Side-chain recognition between a nanobody and a Mycoplasmopsis cynos protein

The target is a lipoate protein ligase C-terminal domain-containing protein from Mycoplasmopsis cynos; the sequence shown may be one domain of it.

Target sequence: MLGKNPEFSFFSEKKLDGGILGINANVKENKITQIKFEGDFLTLLGTEYIEKLLINQDFEKANIRKILLMVENLENYFGQISVNEIIDIMFGE

Starting nanobody (VHH) sequence: EVQLVESGGGLVQTGDSLRLSCAASGSTSPFTVAAWFRQAPGKQRELVARVFLGGSTSYADFAKVRFTISRDTAKQTVYLQMSSLRPEDTAVYYCAVAVRFKQYWGQGTQVTVSS

The two are predicted to dock like this:
Amino acid sequence: MLGKNPEFSFFSEKKLDGGILGINANVKENKITQIKFEGDFLTLLGTEYIEKLLINQDFEKANIRKILLMVENLENYFGQISVNEIIDIMFGE
Amino acid sequence: EVQLVESGGGLVQTGDSLRLSCAASGSTSPFTVAAWFRQAPGKQRELVARVFLGGSTSYADFAKVRFTISRDTAKQTVYLQMSSLRPEDTAVYYCAVAVRFKQYWGQGTQVTVSS
Repeated sequence: MLGKNPEFSFFSEKKLDGGILGINANVKENKITQIKFEGDFLTLLGTEYIEKLLINQDFEKANIRKILLMVENLENYFGQISVNEIIDIMFGE
Repeated sequence: EVQLVESGGGLVQTGDSLRLSCAASGSTSPFTVAAWFRQAPGKQRELVARVFLGGSTSYADFAKVRFTISRDTAKQTVYLQMSSLRPEDTAVYYCAVAVRFKQYWGQGTQVTVSS
């Protein structure tokens, strides 16, 4: 069974071609309980909708990638920052 | 606090050129990214072009041939050179920048292209 690292927080930040993206998140029992996107990038709609989509999702690379790829017009939320770049920041390089 | 003021808009004829300027005020670090967006009546705001601190640029498809974004870091000013203007370029043009985890927007300048 699990019992491994049931709760942790992280902040991860990286300079990208599309700007600077930072991610602040809390994970409990392998689910995202809080997430905030910050940084120097231009967003038309803000990132709150995406943050809400990710709450209570399993903190697992394939799951998060799937959710982000389903978002229509992701550029309205993240500008030129890609799904791959977001994933790399969230899960390390 | 950064404030952005756009200028250079106006009424022009098809085929004309215009240069938009976006002057930033407020003492601040160089912008990580600066961009021009536009919003035509009844449409959603859309990217026109952006320029990054390192100088690389990115353009919307409709802008790649006819528009050029540039920046003058010493003057904290962003420019959009528009040529071969068409009626479909009619829109309010907005300047935007991002720096130190915040984004700032100008109030917009109207560009109207008559046939």

The target site combines strands bearing the acidic Glu13, Glu38 and Asp40 with a loop bearing the hydrophobic Phe41, Leu42 and Leu44, and extends to the region around Gln80. Numbering is sequential along each chain and follows no antibody scheme. All structures and binding effects described here are computed, not measured.

In the starting model, the nanobody's CDR3 backbone hydrogen-bonds to target Asp40, as does Thr32 of CDR1. CDR2 meets target Gly18 and Gln80, while framework residues cover target Leu44. Each candidate is made from, and compared with, the best design so far, called the reference.

1. Glutamine 103 to aspartate, in CDR3, seemingly gives higher predicted affinity than the starting design. The glutamine hydrogen-bonds to the backbone of target Thr43, whereas the aspartate rests against target Leu42. Binder Arg50 gains a hydrogen bond to the Leu42 backbone, while binder Phe37 and Ala98 lose contact with target Leu42 and Phe41, respectively. The benefit may come from this resettling around the loop. The candidate becomes the reference.

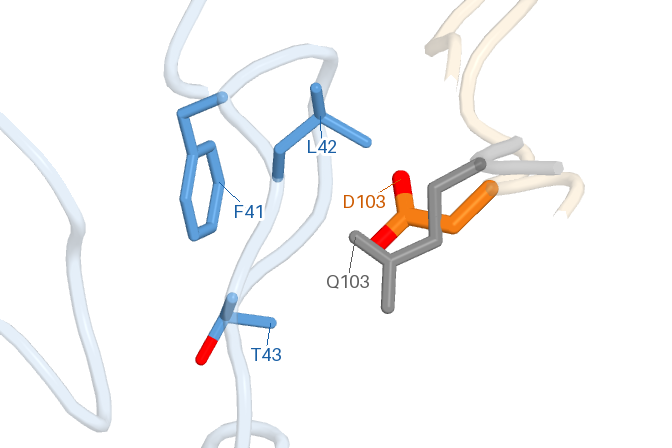
Glutamine 103 (gray) to aspartate (orange), with target Phe41, Leu42 and Thr43 in blue. In every panel, a dashed line is a polar contact in that particular model; the description keeps to bonds found in a majority of the models.

2. For alanine 98 to tryptophan, in CDR3, predicted affinity is severely compromised. The alanine's methyl group fits against target Asp40 and Leu42, and with tryptophan the nanobody cannot be placed reliably. There is probably no room for an indole, and alanine stays.

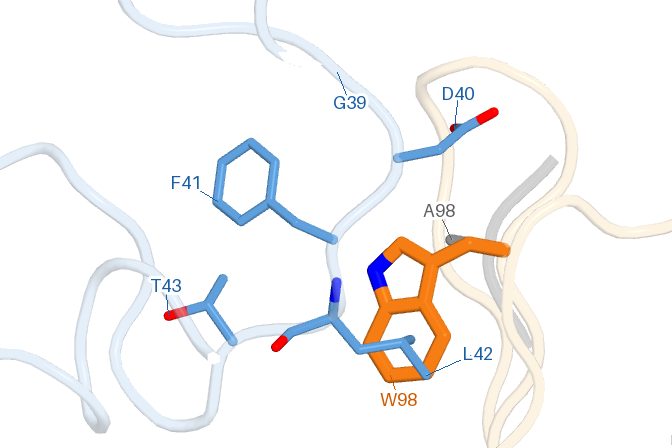
Alanine 98 to tryptophan, laid onto the reference pose, with target Gly39 through Thr43.

3. If you change aspartate 103 to asparagine, predicted binding goes down sharply. The aspartate touches target Leu42, but the amide yields no dependable complex. Their similar size suggests that charge or hydrogen-bonding pattern matters at this length, although the longer, neutral glutamine was accommodated. Aspartate is retained.

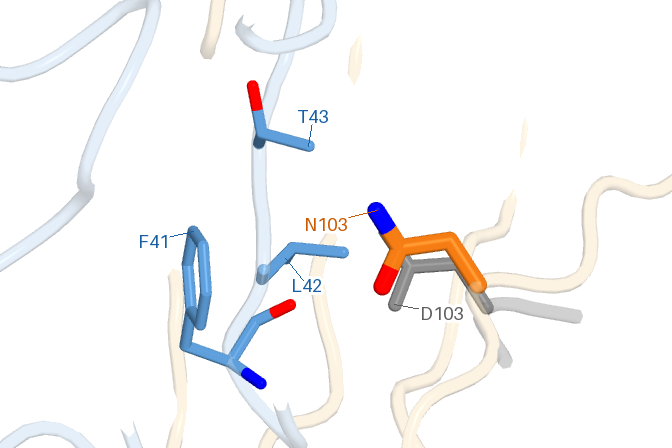
Aspartate 103 to asparagine, beside target Phe41, Leu42 and Thr43.

4. Phenylalanine 101 to leucine with aspartate 103 to tyrosine, both in CDR3, gives far lower computed affinity than the reference. Binder Phe101 lies over target Ile20, Glu38 and Gly39, its backbone bonding to Asp40, while binder Asp103 meets target Leu42. The candidate has no credible bound arrangement and is dropped, with neither mutation's share isolated.

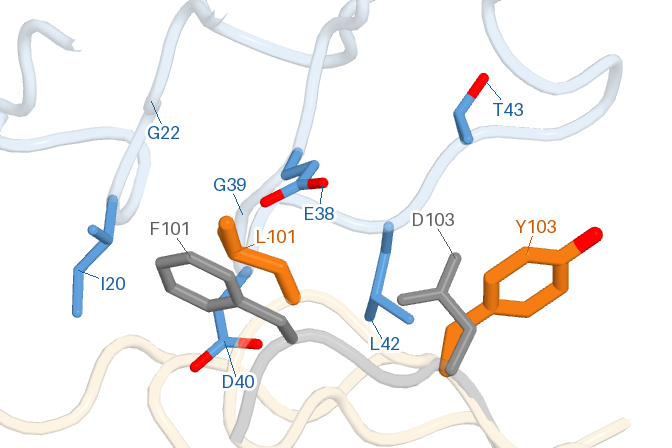
Phenylalanine 101 to leucine and aspartate 103 to tyrosine, laid onto the reference pose, near target Ile20, Glu38, Asp40 and Leu42.

5. For alanine 34 to leucine, in CDR1, expected affinity is heavily compromised. The alanine only grazes target Leu42, yet leucine leaves the binding mode unresolved. The larger group may crowd the interface or the nanobody's own fold. The reference stands.

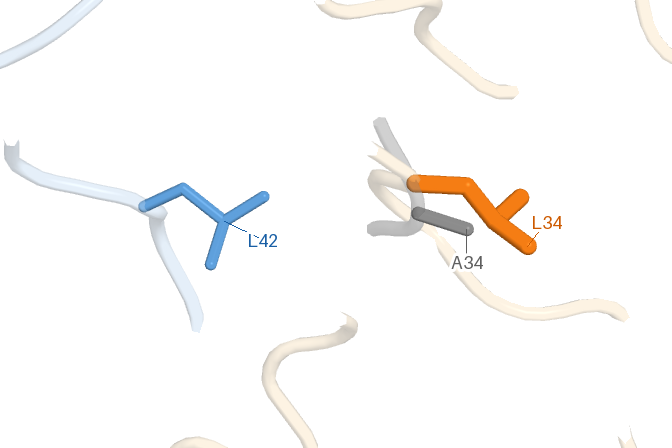
Alanine 34 to leucine, with target Leu42.

6. If you change arginine 50 to leucine, in CDR2, modelled binding falls steeply. The arginine forms a salt bridge with Glu75 on a target helix, hydrogen-bonds to the Leu42 backbone and leans on Gly79. Leucine can supply neither polar interaction, which may be why no trustworthy complex emerges. Arginine remains.

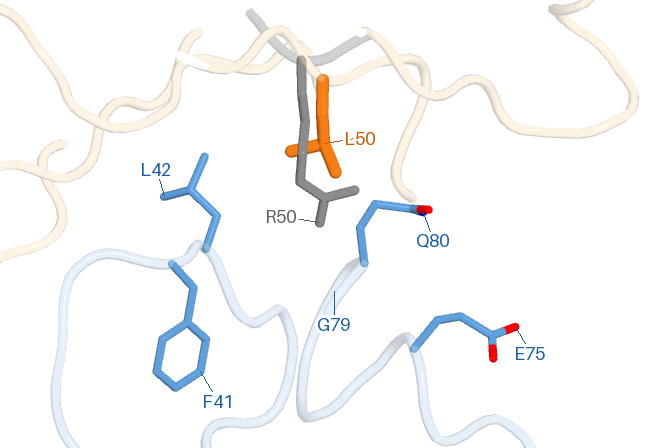
Arginine 50 to leucine, among target Leu42, Glu75, Gly79 and Gln80.

7. Glycine 54 to serine, in CDR2, with arginine 100 to serine, in CDR3, seemingly raises predicted affinity above the reference. Position 54 makes no persistent target contact in either form, and position 100 keeps its backbone hydrogen bond to target Asp40. The contacts do not explain the gain, and neither mutation can be credited alone. Both are carried forward.

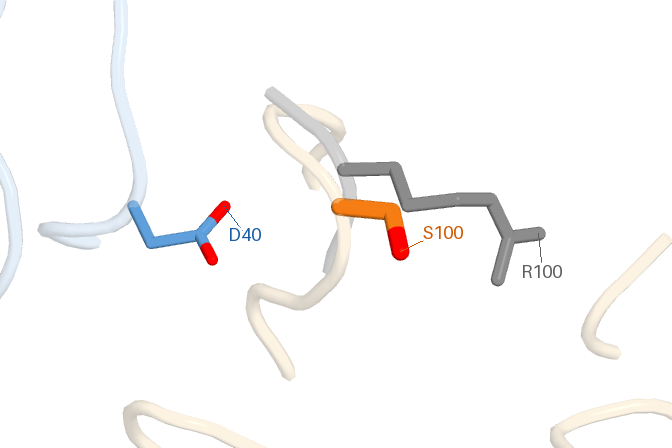
Arginine 100 to serine, beside target Asp40.

8. For phenylalanine 101 to leucine alone, predicted affinity is severely compromised. The ring spans target Glu13, Ile20, Glu38 and Gly39, whereas the leucine candidate finds no well-defined position. A strand glycine leaves a flat, open surface that plausibly suits a ring better than a branched chain. The mutation is discarded.

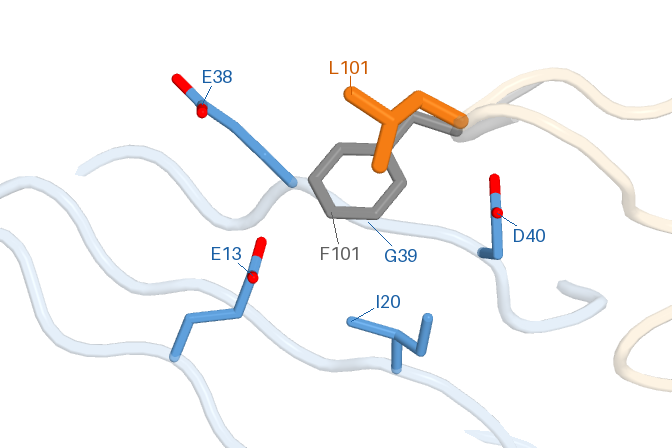
Phenylalanine 101 to leucine, with target Glu13, Ile20, Glu38, Gly39 and Asp40.

9. If you change phenylalanine 52 to glycine, in CDR2, computed binding goes down. The ring covers target Gly18 and Gln80; glycine merely brushes Asp17. Binder Arg50 picks up contact with Gln80 but loses its bonds to target Leu42 and Glu75, and binder Val99 loses its backbone bond to target Asp40. The ring may therefore steady the wider interface, and it is kept.

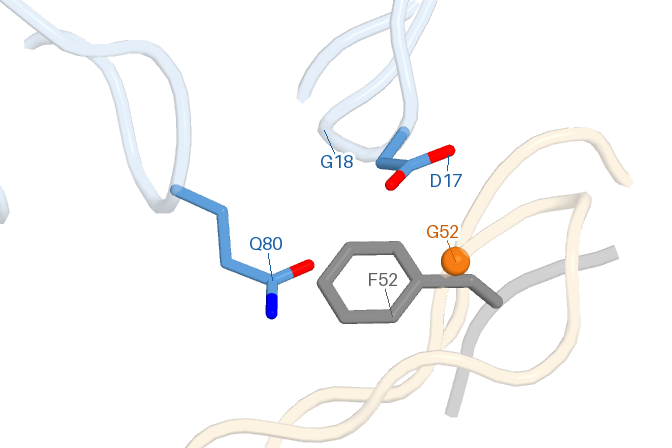
Phenylalanine 52 to glycine, near target Asp17, Gly18 and Gln80.

10. Lysine 102 to isoleucine, in CDR3, gives much lower predicted affinity than the reference. Lysine only skims target Gly39 and Asp40, and isoleucine skims Asp40 alone. However, binder Arg50 leaves target Gly79, and binder Asp103 loses a hydrogen bond that it makes to the target Thr43 backbone in the current reference. Altered loop shape or loss of positive charge near an acidic surface could be responsible. Lysine stays.

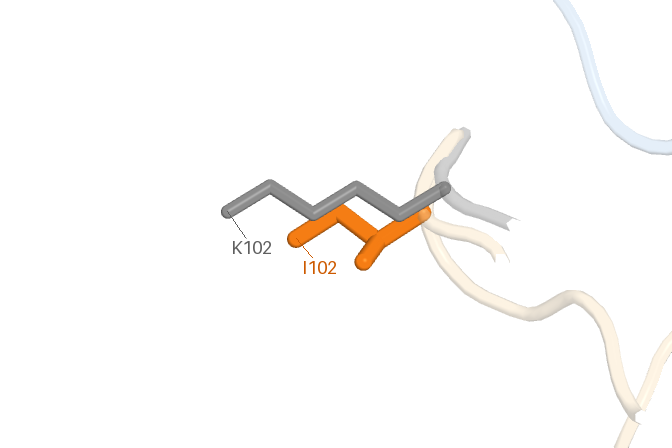
Lysine 102 to isoleucine, with no target residue near enough to be drawn.

11. For alanine 34 to arginine, modelled affinity is greatly compromised. The alanine's light touch on target Leu42 gives way to an uncertain placement of the whole nanobody. Since hydrophobic leucine and charged arginine fare alike, size is the likely constraint. The reference is unchanged.

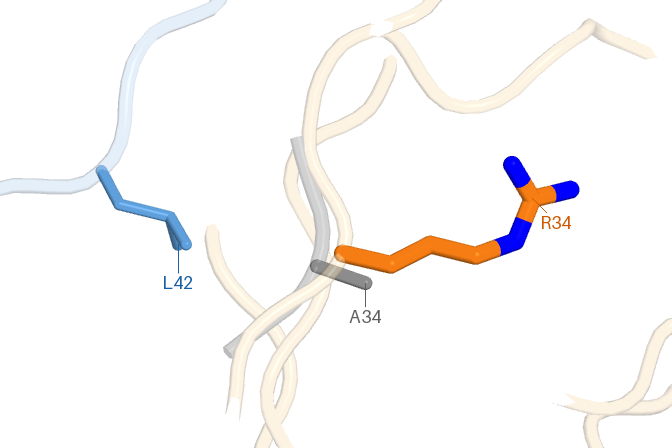
Alanine 34 to arginine, with target Leu42.

12. If you change arginine 50 to threonine and alanine 98 to tyrosine, predicted binding drops sharply. No reliable complex forms in the model. Threonine is probably too short to replace arginine at target Glu75 and Leu42, and tyrosine too large for alanine's place against Asp40 and Leu42. The two effects cannot be separated, and neither mutation is kept.

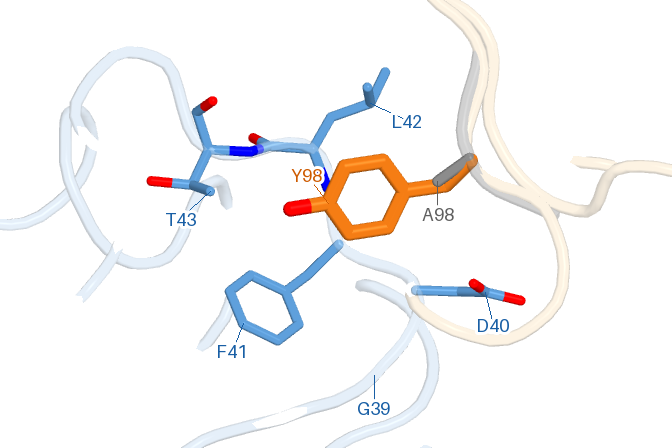
Alanine 98 to tyrosine, laid onto the reference pose, with target Gly39 through Thr43.

13. Aspartate 103 to valine seemingly leaves computed affinity far below the reference. The aspartate contacts target Leu42 and hydrogen-bonds to the Thr43 backbone. Valine's side chain cannot make that bond, which may explain why the candidate has no convincing bound position. It is set aside.

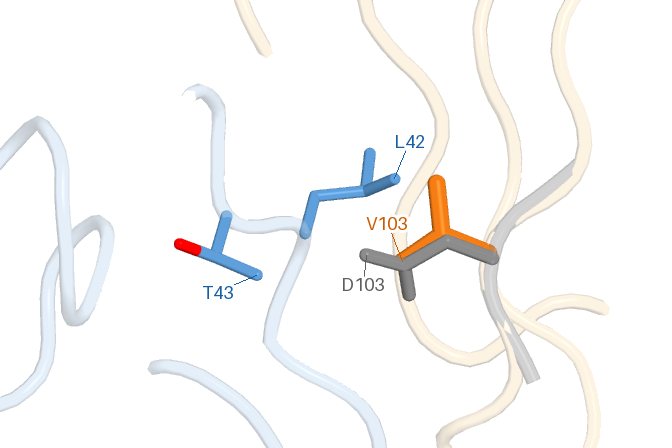
Aspartate 103 to valine, laid onto the reference pose, beside target Leu42 and Thr43.

14. For phenylalanine 101 to tyrosine, predicted affinity is improved. The ring still lies against target Glu13, Glu38 and Gly39, though no longer Ile20, and the backbone bond to Asp40 persists. Tyrosine adds a hydrogen bond to Glu13, and this pairing of hydroxyl and carboxylate probably accounts for the gain. The candidate becomes the reference.

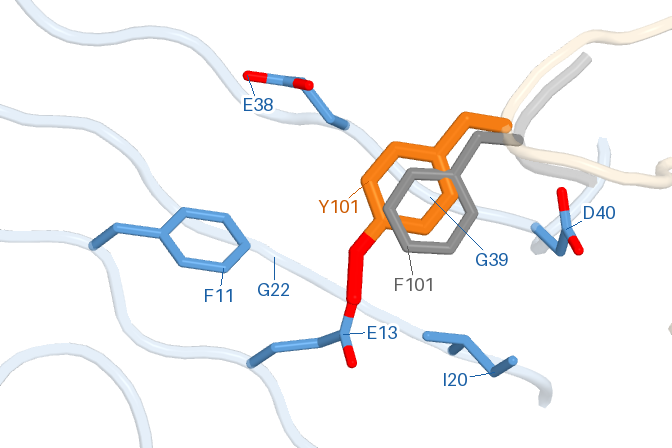
Phenylalanine 101 to tyrosine, among target Glu13, Ile20, Glu38, Gly39 and Asp40.

15. If you change aspartate 103 to valine in this new reference, expected binding again falls steeply. The aspartate's contacts with target Leu42 and Thr43 give way to an unresolved complex. Binder Tyr101 apparently cannot compensate, and aspartate is retained.

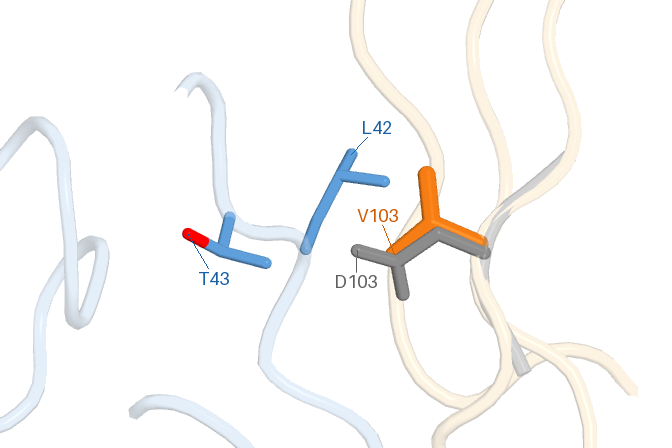
Aspartate 103 to valine, superimposed on the reference pose, with target Leu42 and Thr43.

16. Aspartate 103 to lysine gives far lower predicted affinity than the reference. A short hydrogen-bond acceptor beside target Leu42 and Thr43 becomes a long, positive donor, and the nanobody cannot be positioned with assurance. The local backbone seems to matter more here than the site's overall acidity. The reference holds.

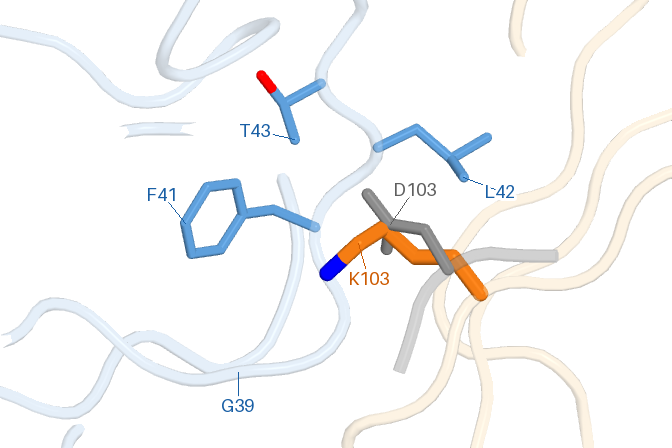
Aspartate 103 to lysine, near target Gly39, Phe41, Leu42 and Thr43.

17. For arginine 50 to lysine, computed affinity is severely compromised. In this reference, arginine pairs with target Glu75 and touches Gly79. Lysine instead hydrogen-bonds to the backbone of target Phe41 and Leu42, and binder Val99 loses its backbone bond to target Asp40. Positive charge alone appears insufficient without the reach and breadth of the guanidinium group. Arginine stays.

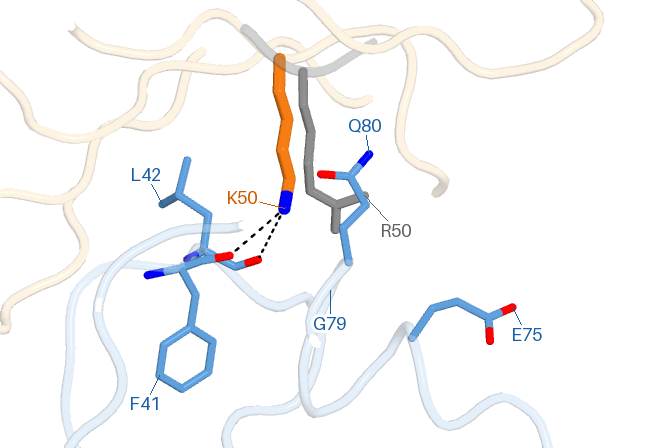
Arginine 50 to lysine, with target Phe41, Leu42, Glu75 and Gly79.

18. If you change serine 29 to valine, in CDR1, and tyrosine 101 to phenylalanine, predicted binding goes down. Neither residue at position 29 engages the target steadily. Phenylalanine regains target Ile20 but forfeits the hydrogen bond to Glu13. Candidate 14 points to this reversal as the likely cause, though valine may contribute. Neither mutation is kept.

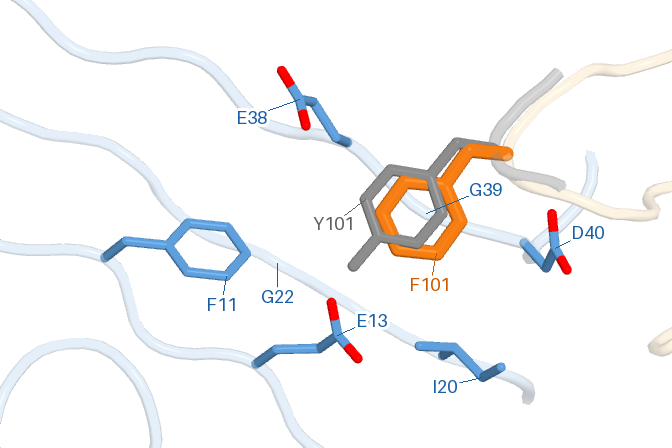
Tyrosine 101 to phenylalanine, among target Glu13, Ile20, Glu38 and Gly39.

19. Tyrosine 101 to serine seemingly puts modelled affinity far below the reference. Serine keeps the backbone bond to target Asp40 but loses the ring's contacts with Glu13, Glu38 and Gly39, along with the Glu13 hydrogen bond. Binder Val99 also loses its backbone bond to Asp40. A hydroxyl appears useful here only with a ring to position it, and tyrosine remains.

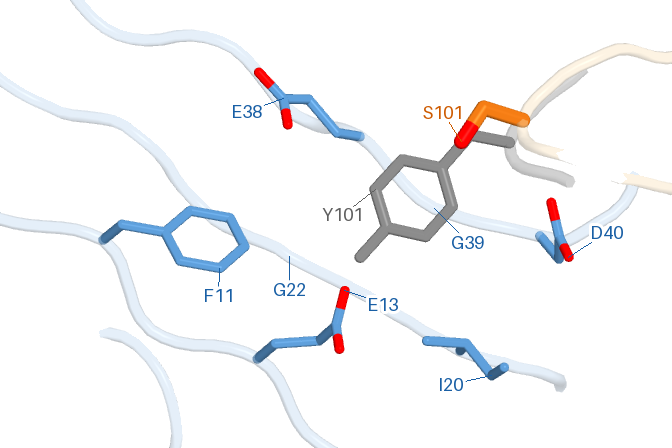
Tyrosine 101 to serine, with target Glu13, Glu38, Gly39 and Asp40.

The best design is candidate 14, which carries glycine 54 to serine, arginine 100 to serine, phenylalanine 101 to tyrosine and glutamine 103 to aspartate. It is predicted to bind far better than the starting nanobody, and its interface is modelled with moderate confidence.

Final sequence: EVQLVESGGGLVQTGDSLRLSCAASGSTSPFTVAAWFRQAPGKQRELVARVFLSGSTSYADFAKVRFTISRDTAKQTVYLQMSSLRPEDTAVYYCAVAVSYKDYWGQGTQVTVSS

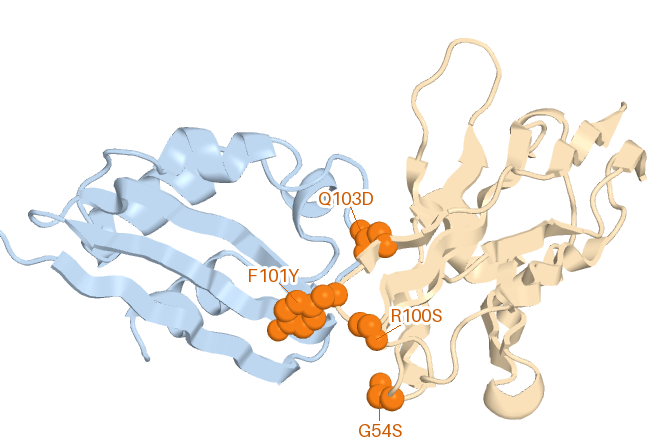
The whole final complex, with the target in pale blue, the binder in pale orange and the side chains that differ from the start as orange spheres.

The predictions favor a binder that holds target Asp40 through Thr32 and the backbone of positions 99 and 100, while covering the hydrophobic loop. Binder Val33, Ala96 and Ala98 meet target Leu42, and binder Phe37, Arg45 and Trp105 meet target Leu44, although of these six only Ala98 is varied here.

Around that center, they favor an aromatic ring at binder position 101, preferably tyrosine to reach target Glu13, and aspartate at 103 against target Leu42 and Thr43. In CDR2 they favor arginine at 50 for target Glu75 and phenylalanine at 52 over target Gly18 and Gln80. They disfavor bulky replacements for binder Ala34 and Ala98, removal of either ring, and isoleucine in place of Lys102. Even the conservative exchanges of arginine 50 to lysine and aspartate 103 to asparagine carry large predicted costs, suggesting that this site selects for shape and charge together.